Design review: antibody edits against a DUF1257 domain-containing protein

The target is a DUF1257 domain-containing protein from Oscillatoriaceae, a family of cyanobacteria; the sequence used here may be one domain of a longer protein. The binder is an antibody Fv, with a heavy chain (HC) and a light chain (LC), each numbered straight through from its own first residue.

Target sequence: MSHFSTLRTKITDAEILKTSLRDLGISVKSDADVRGYNGQRVRSDLVAVLEGEYDLGWSRNSDGTYDLIADLWGVAKKHNQTELINAINQKYAVNKTLNEVRRPGLQNANVKLVVQ

Starting binder, HC then LC: VH: DVQLQESGPSLVKPSQTLSLTCSVTGDSIEYNFNSWIRKFPGNRLEYMGYVDFIGETNYNPSLKSRISITRDTSKNQYYLDLNSVTTEDTATYYCANNLPYYWGQGTLVTVSA VL: DIVLTQSPATLSVTPGNSVSLSCRASQSVGSYLHWYQQKSHESPRLLIKAASELMSGIPSRFSGSGSGTDFTLSINSVETEDFGMYFCQQNLDPPVTFGGGTKLEIK

Folding the sequences together gives this model.
């Protein structure tokens, strides 16, 4: 019986995901265990630490997208998992758009450093 | 504002299959646990089961192989089939989501010859 | 199956008075116990999740307490719109089960 599910997401930027989780007031850990049923744990690249005994996790695929990894029945026992996942995805999309507008300088900062 | 609405027959004959549809608006069913719950005469509630966001199902053992819950995310609908009904299946049937947080209006289904 | 036993089955009360409704589980459900209200001709409404978390839009006169096997829904100063059926529900282990309900009615 599998207690952990894996869902594909369109998330590609872990730093933006971290920012998005923090904006929602959610504790974040990197390279940590996702808590599941009966003390089961699965390692992931990023963990949203939720109130209760269950977490959400994300791990990067070879194509650069992140999978959501969680015991979602467990999460759903105490959280509205649909509302939570939608809020995270919405905040991610807003932050990604803002980052693209506001961060011309990561590419430009490399150029500026070269031009010094 | 999430809304769930049941549709289907109000009268079914014994030995037939009861088939109901839940139509959902205001939210996608993509990430939901999509469930059916029924209320018998006398106010007893029974959780019948769910289909989850990856298409896996969990059914109340009391219903065993009689029950099937399926979904169509492109229509934002999910379905109940209950086979081989008897008069003891007469109840108000609700679709509901997750915990549940939202319930449909309920539809009374009478099983009678 | 986890059996939830609600008591009393019927509770008659004069508006303005306070009441407590009991839900007892046949085995521990931790905090995974939820309370619903169902008024006549309406669908159930989630009042309290996870034993004590009051849902948005529910009046503060409602509160929940307990853990493990013994849970209480309290209504401080009952109002006329509070009459109806109250159900507890556990979702710790499948199958999800409901209590038999308490009918809150006017005295």
């Amino acid at each position: 019986m599998s207690h952990f599910s894996t869902l594909r997401t369109k998330i590609t930027d872990a730093e933006i995901l971290k920012t998005s989780l923090r904006d929602l007031g959610i504790s974040v850990k990197s390279d940590a265990d996702v808590r599941g049923y009966n003390g089961q744990r699965v390692r992931s690249d990023l963990v949203a630490v939720l109130e209760g005994e269950y977490d959400l996790g994300w791990s990067r695929n070879s194509d650069g997208t992140y999978d959501l990894i969680a015991d979602l029945w467990g999460v759903a026992k105490k959280h509205n998992q649909t509302e939570l996942i939608n809020a995270i995805n919405q905040k991610y999309a807003v932050n990604k758009t803002l980052n693209e507008v506001r961060r011309p300088g990561l590419q430009n900062a490399n150029v500026k450093l070269v031009v010094q | 504002d999430v809304q769930l609405q049941e549709s289907g027959p109000s009268l079914v004959k014994p030995s037939q299959t009861l088939s109901l549809t839940c139509s959902v608006t205001g939210d996608s069913i993509e990430y939901n646990f999509n469930s059916w719950i029924r209320k018998f005469p006398g106010n007893r509630l029974e959780y019948m089961g769910y289909v989850d966001f990856i298409g896996e199902t969990n059914y109340n053992p009391s219903l065993k192989s009689r029950i099937s819950i399926t979904r169509d995310t492109s229509k934002n609908q999910y379905y109940l089939d209950l086979n081989s009904v008897t008069t003891e299946d007469t109840a108000t049937y609700y679709c509901a989501n997750n915990l549940p947080y939202y319930w449909g209006q309920g539809t009374l289904v009478t099983v009678s010859a | 199956d986890i059996v939830l036993t609600q008591s009393p089955a019927t509770l008659s009360v004069t508006p303005g008075n306070s009441v407590s409704l009991s839900c007892r589980a046949s085995q521990s459900v931790g905090s995974y116990l939820h309370w619903y209200q169902q008024k006549s001709h309406e669908s159930p409404r989630l009042l309290i999740k996870a034993a004590s978390e009051l849902m948005s839009g529910i009046p503060s006169r409602f509160s929940g307490s307990g853990s493990g096997t013994d849970f209480t829904l309290s209504i401080n100063s009952v109002e006329t719109e509070d009459f109806g059926m109250y159900f507890c529900q556990q979702n710790l282990d499948p199958p999800v089960t409901f209590g038999g309900g308490t009918k809150l009615e006017i005295k």

All structures and binding outcomes in this document are computational predictions, not laboratory measurements.

The patch of target surface that matters here joins several elements. Helices supply Leu72, Trp73, Ala76, Lys77, Lys78, Gln81, Thr82, Ile85, Asn86 and Asn89. Strands add Ser5, Thr6, Leu7 and Tyr37, and loops add Met1, Ser2, His3 and Asn80. It is a mixed surface, with a tryptophan and several oily side chains beside two lysines and a number of polar groups. The model does not place the starting design on the target reliably, so its contacts cannot be stated. Each mutant is built from the best design so far and compared with it.

The first mutant carries HC p.Tyr31Leu/p.Tyr101Glu. Tyr31 sits in the first heavy-chain loop and Tyr101 in the third, and neither has a dependable contact in the model. The mutant ranks lower, so the starting design remains the best design so far. The new residues are not placed reliably either. Both edits remove an aromatic ring, which may be part of the cost.

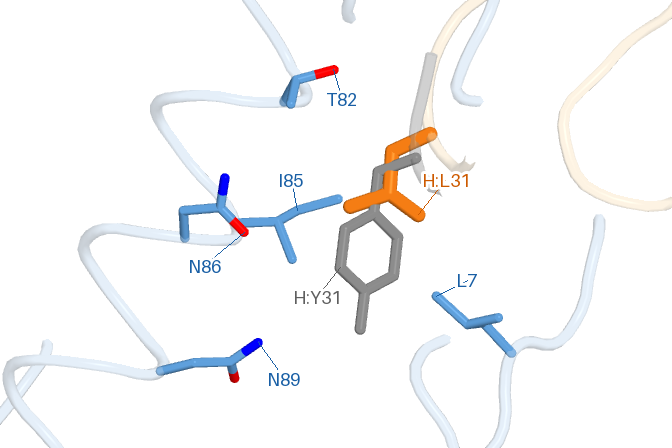
HC p.Tyr31Leu, with the old side chain in gray, the new one in orange and target residues Leu7, Thr82, Ile85, Asn86 and Asn89 in blue. Dashes in these pictures mark polar contacts in a single prediction; only those that persist from model to model count as bonds in the text.

Next comes HC p.Phe53Ile/p.Asn98Val, one edit in the second heavy-chain loop and one in the third. The contacts of Phe53 and Asn98 are unresolved. This mutant is predicted to impair binding and is set aside. Ile53 and Val98 have no trustworthy placement, so the contacts offer no explanation.

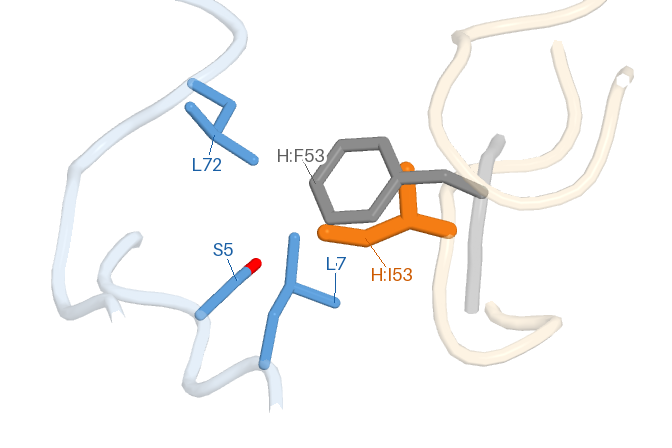
HC p.Phe53Ile beside target residues Ser5, Leu7 and Leu72.

The third mutant combines HC p.Tyr50Trp/p.Asn98Ser with LC p.Tyr32Phe. Tyr50 belongs to the second heavy-chain loop, Asn98 to the third, and LC Tyr32 to the first light-chain loop; what they touch is unknown. It is expected to be a weaker binder than the best design so far, which stays in place. The new contacts are equally unclear. LC p.Tyr32Phe removes only a hydroxyl, but nothing here separates its effect from that of the two heavy-chain edits.

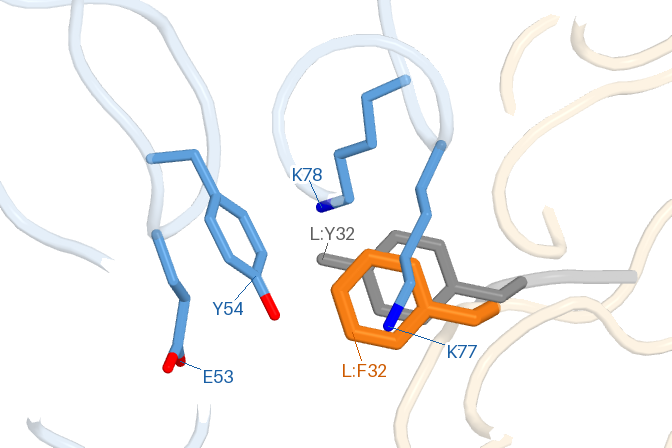
LC p.Tyr32Phe beside target residues Glu53, Tyr54, Lys77 and Lys78.

HC p.Leu99Trp/p.Tyr101Gln is then joined to LC p.Lys49Tyr. The heavy-chain edits lie in the third loop, while LC Lys49 is a framework residue. No old contact can be read with confidence. The mutant ranks lower and is not kept. The model gives no reliable contacts for Trp99, Gln101 or Tyr49, so the drop cannot be assigned to any of them.

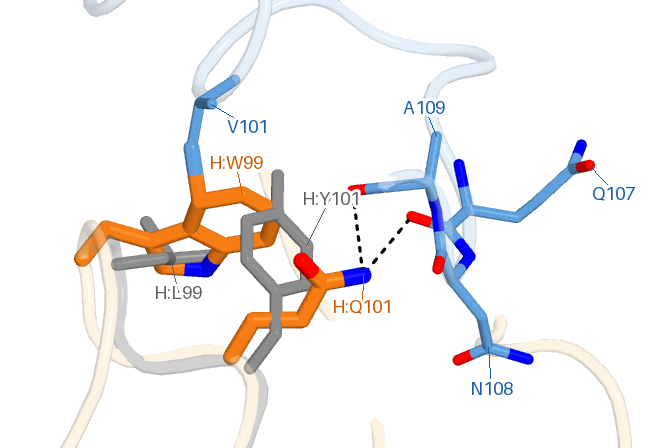
HC p.Leu99Trp and p.Tyr101Gln, with the old binder laid onto the new pose, near target residues Val101, Gln107, Asn108 and Ala109.

The following mutant changes only the first heavy-chain loop: HC p.Asp27Ser/p.Tyr31Val/p.Phe33Gln. The partners of all three old residues are unresolved. Affinity is expected to fall, and the best design so far is unchanged. The replacements are no better placed. Together they remove a negative charge and two aromatic rings, and the lost rings are a plausible but untested reason.

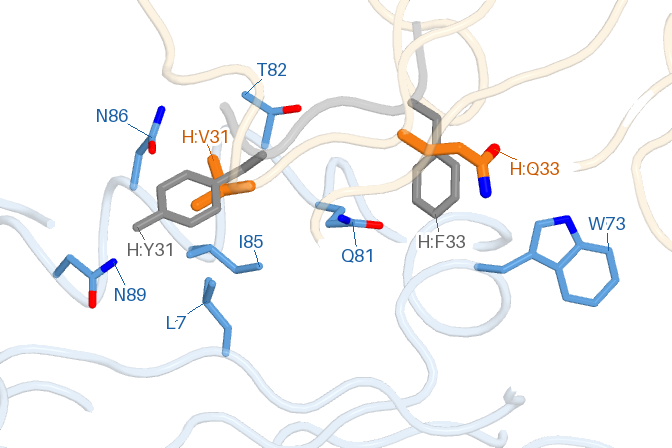
HC p.Tyr31Val and p.Phe33Gln near target residues Leu7, Trp73, Gln81, Thr82, Ile85, Asn86 and Asn89.

HC p.Tyr101Phe comes with LC p.Asn91Asp, pairing the third loops of the two chains. Neither old residue has a dependable contact. This mutant, too, ranks lower and is dropped. Phe101 lacks tyrosine's hydroxyl, and Asp91 brings a negative charge where there was none. Either change could matter, but the unresolved pose does not show which.

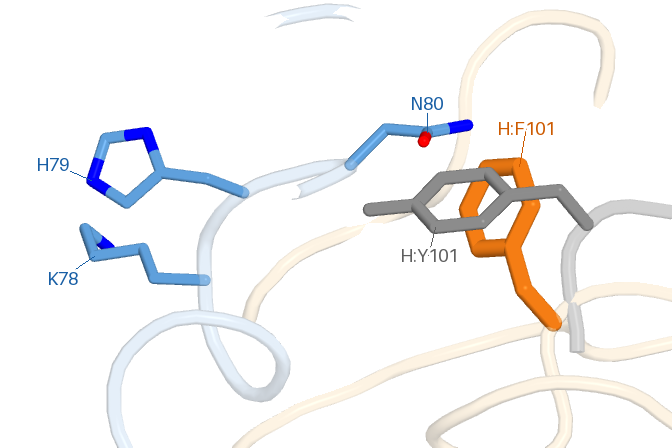
HC p.Tyr101Phe near target residues Lys78, His79 and Asn80.

HC p.Phe33Ala/p.Phe53Tyr alters the first and second heavy-chain loops. What the two phenylalanines touch is not known. The mutant is predicted to bind less well than the best design so far, which stands. Ala33 and Tyr53 also lack a reliable placement. Alanine gives up most of the phenylalanine's oily bulk, which may weaken packing.

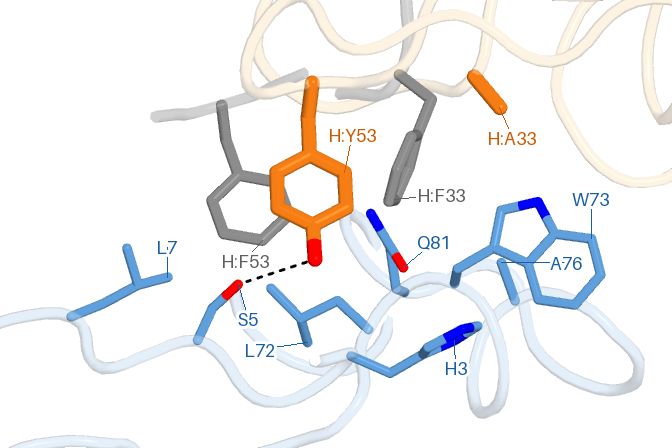
HC p.Phe33Ala and p.Phe53Tyr near target residues His3, Ser5, Leu7, Leu72, Trp73, Ala76 and Gln81.

HC p.Phe33Thr/p.Tyr50Gln again touches the first and second heavy-chain loops, where the old contacts are still unresolved. It is expected to reduce affinity, and it is not carried forward. No trustworthy new contacts appear. Both edits replace a ring with a smaller or more flexible polar side chain, so lost aromatic surface is a reasonable guess.

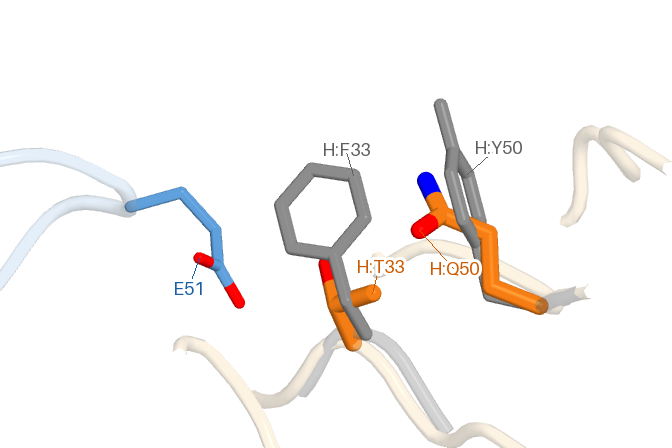
HC p.Phe33Thr and p.Tyr50Gln, with the old binder laid onto the new pose, near target residue Glu51.

The next mutant joins HC p.Tyr101Leu to LC p.Ala50Gln/p.Asn91Asp, in the third heavy-chain loop and the second and third light-chain loops. None of the old residues has a known partner. The mutant ranks lower than the best design so far, still the starting design. The new residues are not confidently placed, and the model does not say which edit is responsible.

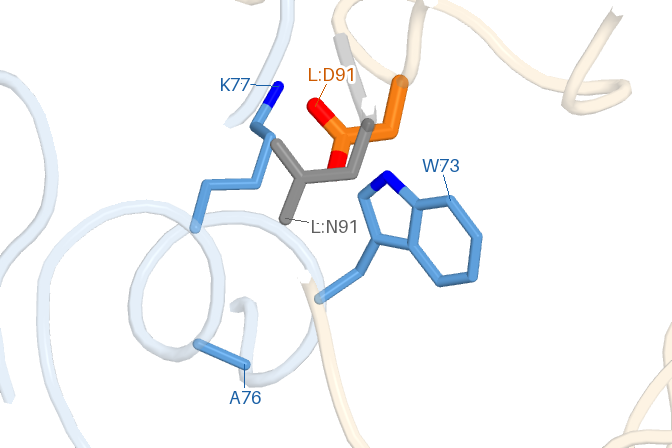
LC p.Asn91Asp near target residues Trp73, Ala76 and Lys77.

HC p.Phe53Ser is paired with LC p.Pro94Leu, in the second heavy-chain loop and the third light-chain loop. Both old residues lack dependable contacts. This mutant ranks higher and becomes the best design so far. Its contacts can now be read: HC Ser53 lies only at the edge of target Leu7 and Leu72, while LC Leu94 rests against target Trp73. Leucine's oily side chain suits the tryptophan, which may help, though the two edits are not separated.

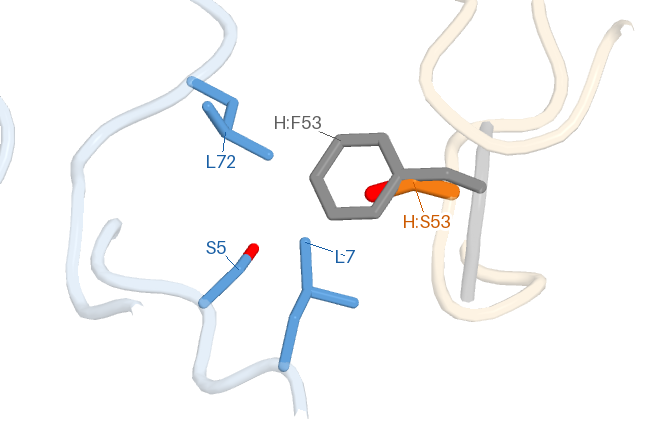
HC p.Phe53Ser near target residues Ser5, Leu7 and Leu72.

HC p.Ser28Gly with LC p.Leu94Ile follows. Ser28, in the first heavy-chain loop, only grazes target Thr82; LC Leu94 packs against Trp73. The mutant is expected to be a much weaker binder, and the previous design is retained. Neither new residue can be placed with confidence. Isoleucine is as oily as leucine but branches differently, so shape may matter at 94, although the glycine could equally be at fault.

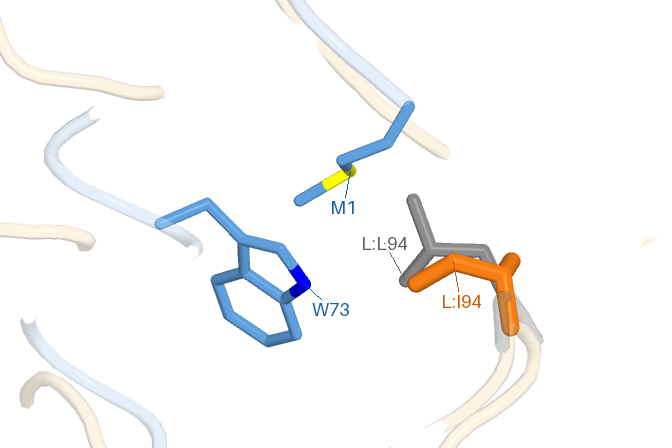
LC p.Leu94Ile near target residues Met1 and Trp73.

HC p.Ile54Asn is next combined with LC p.Tyr32Asp/p.Pro95Met. Ile54, in the second heavy-chain loop, packs on target Ser5 and Leu7. LC Tyr32 lies against Lys77 and Lys78, and LC Pro95 has no lasting contact. The mutant ranks far higher and becomes the best design so far. HC Asn54 now hydrogen-bonds through its side chain to the backbone of Thr6, LC Asp32 forms a salt bridge with Lys77, and LC Met95 makes slight contact with Trp73. Elsewhere, the HC Tyr101 side chain swaps a hydrogen bond to the Asn80 backbone for one to that of Ala76, HC Phe33 leaves Ala76, and LC Asn91 shifts from Lys77 to Trp73, where its backbone also hydrogen-bonds. The opposite charges of Asp32 and Lys77 are a likely contributor, but the three edits arrive together.

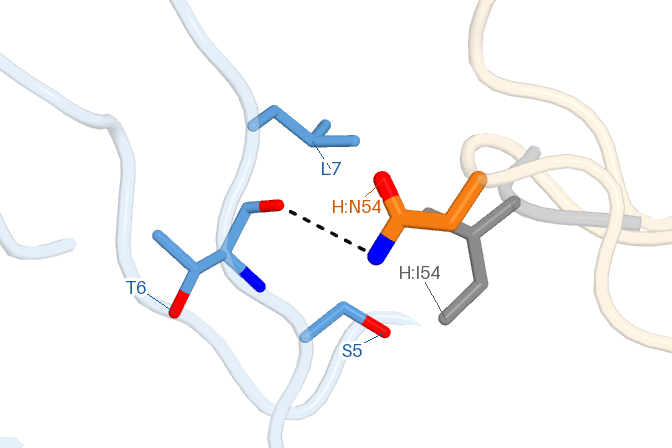
HC p.Ile54Asn near target residues Ser5, Thr6 and Leu7.

HC p.Pro100Leu joins LC p.Ser31Asn, in the third heavy-chain loop and the first light-chain loop. Neither old residue holds a steady contact with the target. The mutant is predicted to improve binding and replaces the best design so far. Leu100 and Asn31 make no steady contact either. Instead, neighboring HC Leu99 now packs on Trp73, Ala76 and Lys77, while hydrogen bonds from HC Tyr31 to Asn89, HC Asn98 to Gln81 and HC Tyr101 to the Ala76 backbone disappear. The gain may come through Leu99, but the contacts do not prove it.

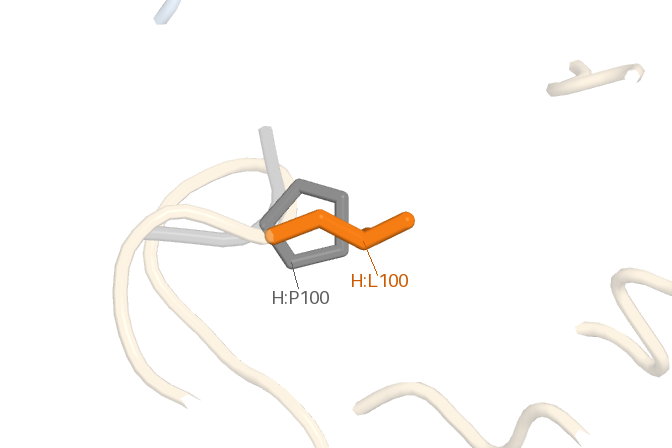
HC p.Pro100Leu, with no target residue close enough to be drawn.

HC p.Ser28Thr is tested with LC p.Lys49Gln. Ser28 has marginal contact with target Thr82 and Asn86, and LC Lys49 has the same with Lys77 and Lys78. Predicted binding is essentially unchanged, and the best design so far is kept. Thr28 hydrogen-bonds to Asn86, Gln49 stays at the edge of Lys77, and LC Glu53 gains a salt bridge with Lys78. These additions bring no visible benefit, and the contacts do not say why.

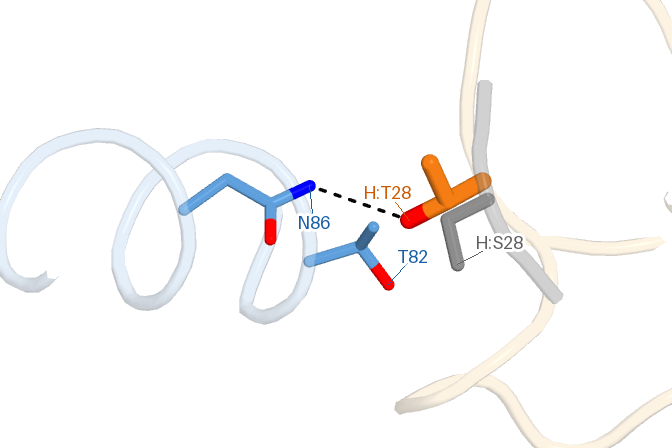
HC p.Ser28Thr near target residues Thr82 and Asn86.

Three light-chain edits come together in LC p.Asp32Tyr/p.Leu92Met/p.Asp93Asn. Asp32 packs on target Lys77 and holds a salt bridge with it. Leu92 packs on Tyr37 while its backbone hydrogen-bonds to Lys77, and Asp93 packs on Tyr37 and hydrogen-bonds to His3. The mutant ranks far lower and is rejected. None of the new residues has a reliable placement. Losing the negative charge opposite Lys77 is a likely part of the cost, though the other two edits may share it.

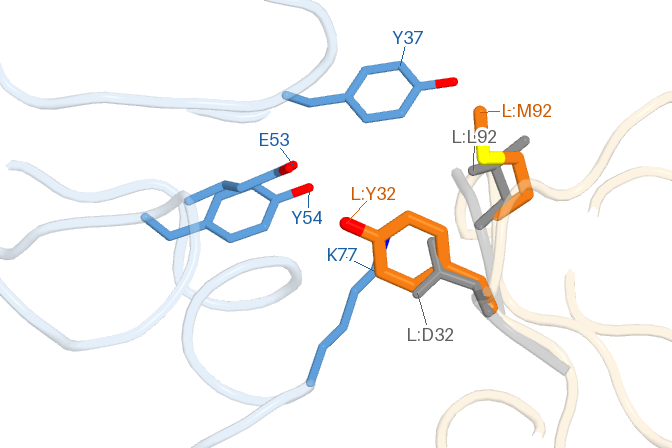
LC p.Asp32Tyr and p.Leu92Met, with the mutant laid onto the earlier design's pose, near target residues Tyr37, Glu53, Tyr54 and Lys77.

HC p.Tyr31Gln/p.Ser53Glu returns to the first two heavy-chain loops. Tyr31 packs on target Leu7, Thr82 and Ile85, with a hydrogen bond from its backbone to Gln81; Ser53 packs on Leu7. Affinity is expected to drop sharply, so the best design so far does not change. Gln31 and Glu53 are not placed with confidence. A charged glutamate is poorly suited to sitting by a leucine, and glutamine lacks tyrosine's ring; either could contribute.

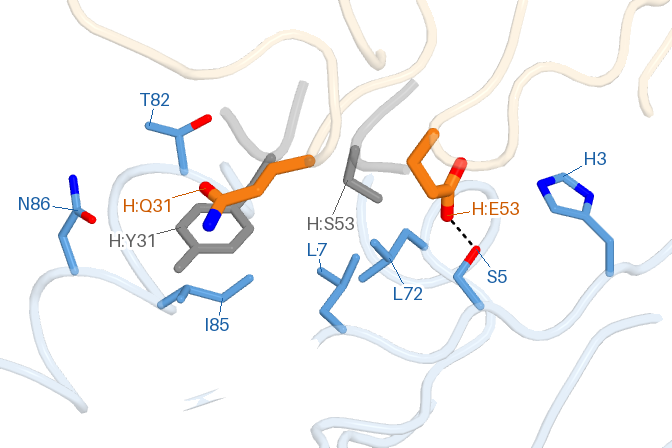
HC p.Tyr31Gln and p.Ser53Glu near target residues His3, Ser5, Leu7, Leu72, Thr82, Ile85 and Asn86.

HC p.Ser53Phe is combined with LC p.Leu94Pro, each restoring the residue of the starting design. Ser53 packs on target Leu7, and LC Leu94 on Met1, His3 and Trp73. This mutant is predicted to impair binding severely and is not adopted. Phe53 packs on Ser5 and Leu72 instead, and Pro94 keeps His3 and Trp73 but loses Met1. HC Tyr31 gains contact with Asn86 and a hydrogen bond to Asn89, and the LC Asn91 backbone hydrogen-bonds to Lys77. In exchange, HC Asn58 leaves Met1, and LC Asp93 loses both His3 and Tyr37. The larger Phe53 may disturb the fit, but its effect is not isolated.

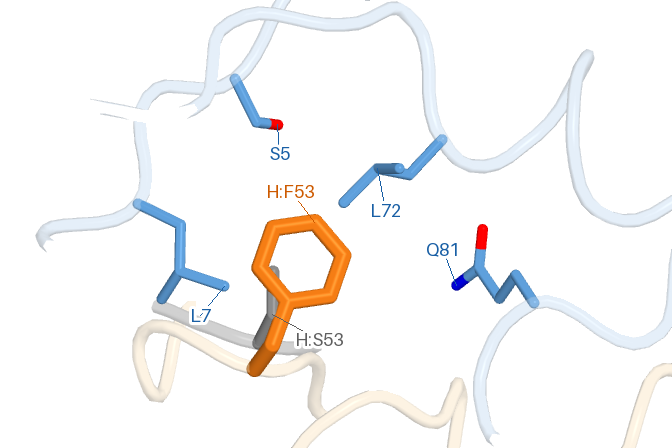
HC p.Ser53Phe near target residues Ser5, Leu7, Leu72 and Gln81.

HC p.Phe33Ser/p.Asn98Asp/p.Leu99Thr changes the first and third heavy-chain loops. Phe33 packs on target Leu72 and Trp73, Asn98 lightly meets Asn80, and Leu99 packs on Trp73, Ala76 and Lys77. The mutant ranks far lower, leaving the best design so far in place. No new contact is dependable. Replacing two oily side chains near Trp73 with small polar ones probably removes useful packing.

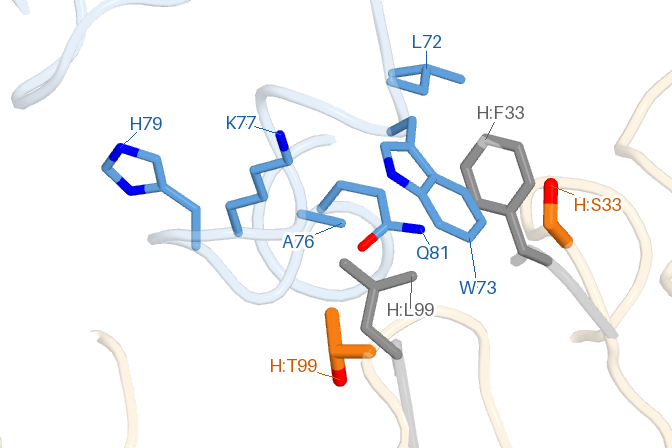
HC p.Phe33Ser and p.Leu99Thr, with the mutant laid onto the earlier design's pose, near target residues Leu72, Trp73, Ala76, Lys77, His79 and Gln81.

The overall best is therefore the design carrying HC p.Phe53Ser/p.Ile54Asn/p.Pro100Leu and LC p.Ser31Asn/p.Tyr32Asp/p.Pro94Leu/p.Pro95Met. It ranks far higher than the starting design, and its modelled interface is confident.

Final binder, HC then LC: VH: DVQLQESGPSLVKPSQTLSLTCSVTGDSIEYNFNSWIRKFPGNRLEYMGYVDSNGETNYNPSLKSRISITRDTSKNQYYLDLNSVTTEDTATYYCANNLLYYWGQGTLVTVSA VL: DIVLTQSPATLSVTPGNSVSLSCRASQSVGNDLHWYQQKSHESPRLLIKAASELMSGIPSRFSGSGSGTDFTLSINSVETEDFGMYFCQQNLDLMVTFGGGTKLEIK

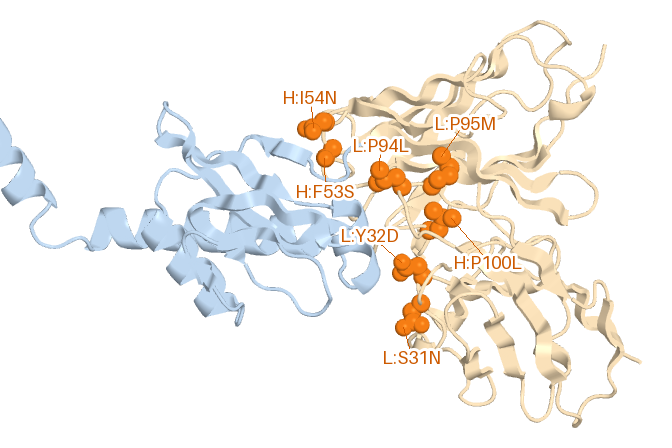
The whole final complex, with the target in pale blue, the binder in pale orange and the side chains that differ from the start as orange spheres.

What this target wants, as far as the predictions show, is an oily and aromatic core around Trp73 with well-placed polar contacts at its edges. HC Phe33, Tyr50 and Leu99 and LC Asn91, Leu94 and Val96 all pack on that tryptophan. The predictions favor keeping Phe33, since glutamine, alanine, threonine and serine all rank lower there. Tyr50 is also best left alone, as tryptophan and glutamine both do worse. At 99, leucine is favored over tryptophan and threonine, so more bulk is not automatically better. At LC 94, leucine is favored over proline and isoleucine.

Beside the core, HC Tyr31 meets Leu7, Thr82 and Ile85, and an aromatic residue looks preferable to leucine, valine or glutamine. HC 53 favors a small serine near Leu7; isoleucine, tyrosine, phenylalanine and glutamate all sit in lower-ranked designs. At HC 54, asparagine can reach the Thr6 backbone. The clearest charge lesson is at LC 32, where aspartate faces Lys77 and appears in the favored design, while tyrosine and phenylalanine do not. Acid is not welcome everywhere, though: aspartate at LC 91 ranks lower both times, each time alongside a change at HC Tyr101. LC Asp93, which reaches His3 and Tyr37, and LC Leu92 are sensibly kept.

HC Tyr101 and Asn98 are also better left unchanged, although the final contacts do not explain why. All of these lessons carry the same doubt: every mutant combines edits, so no single change is proven responsible. The predictions favor protecting the Trp73 packing and the Lys77 charge pair first, and avoiding bulk or charge at HC 53.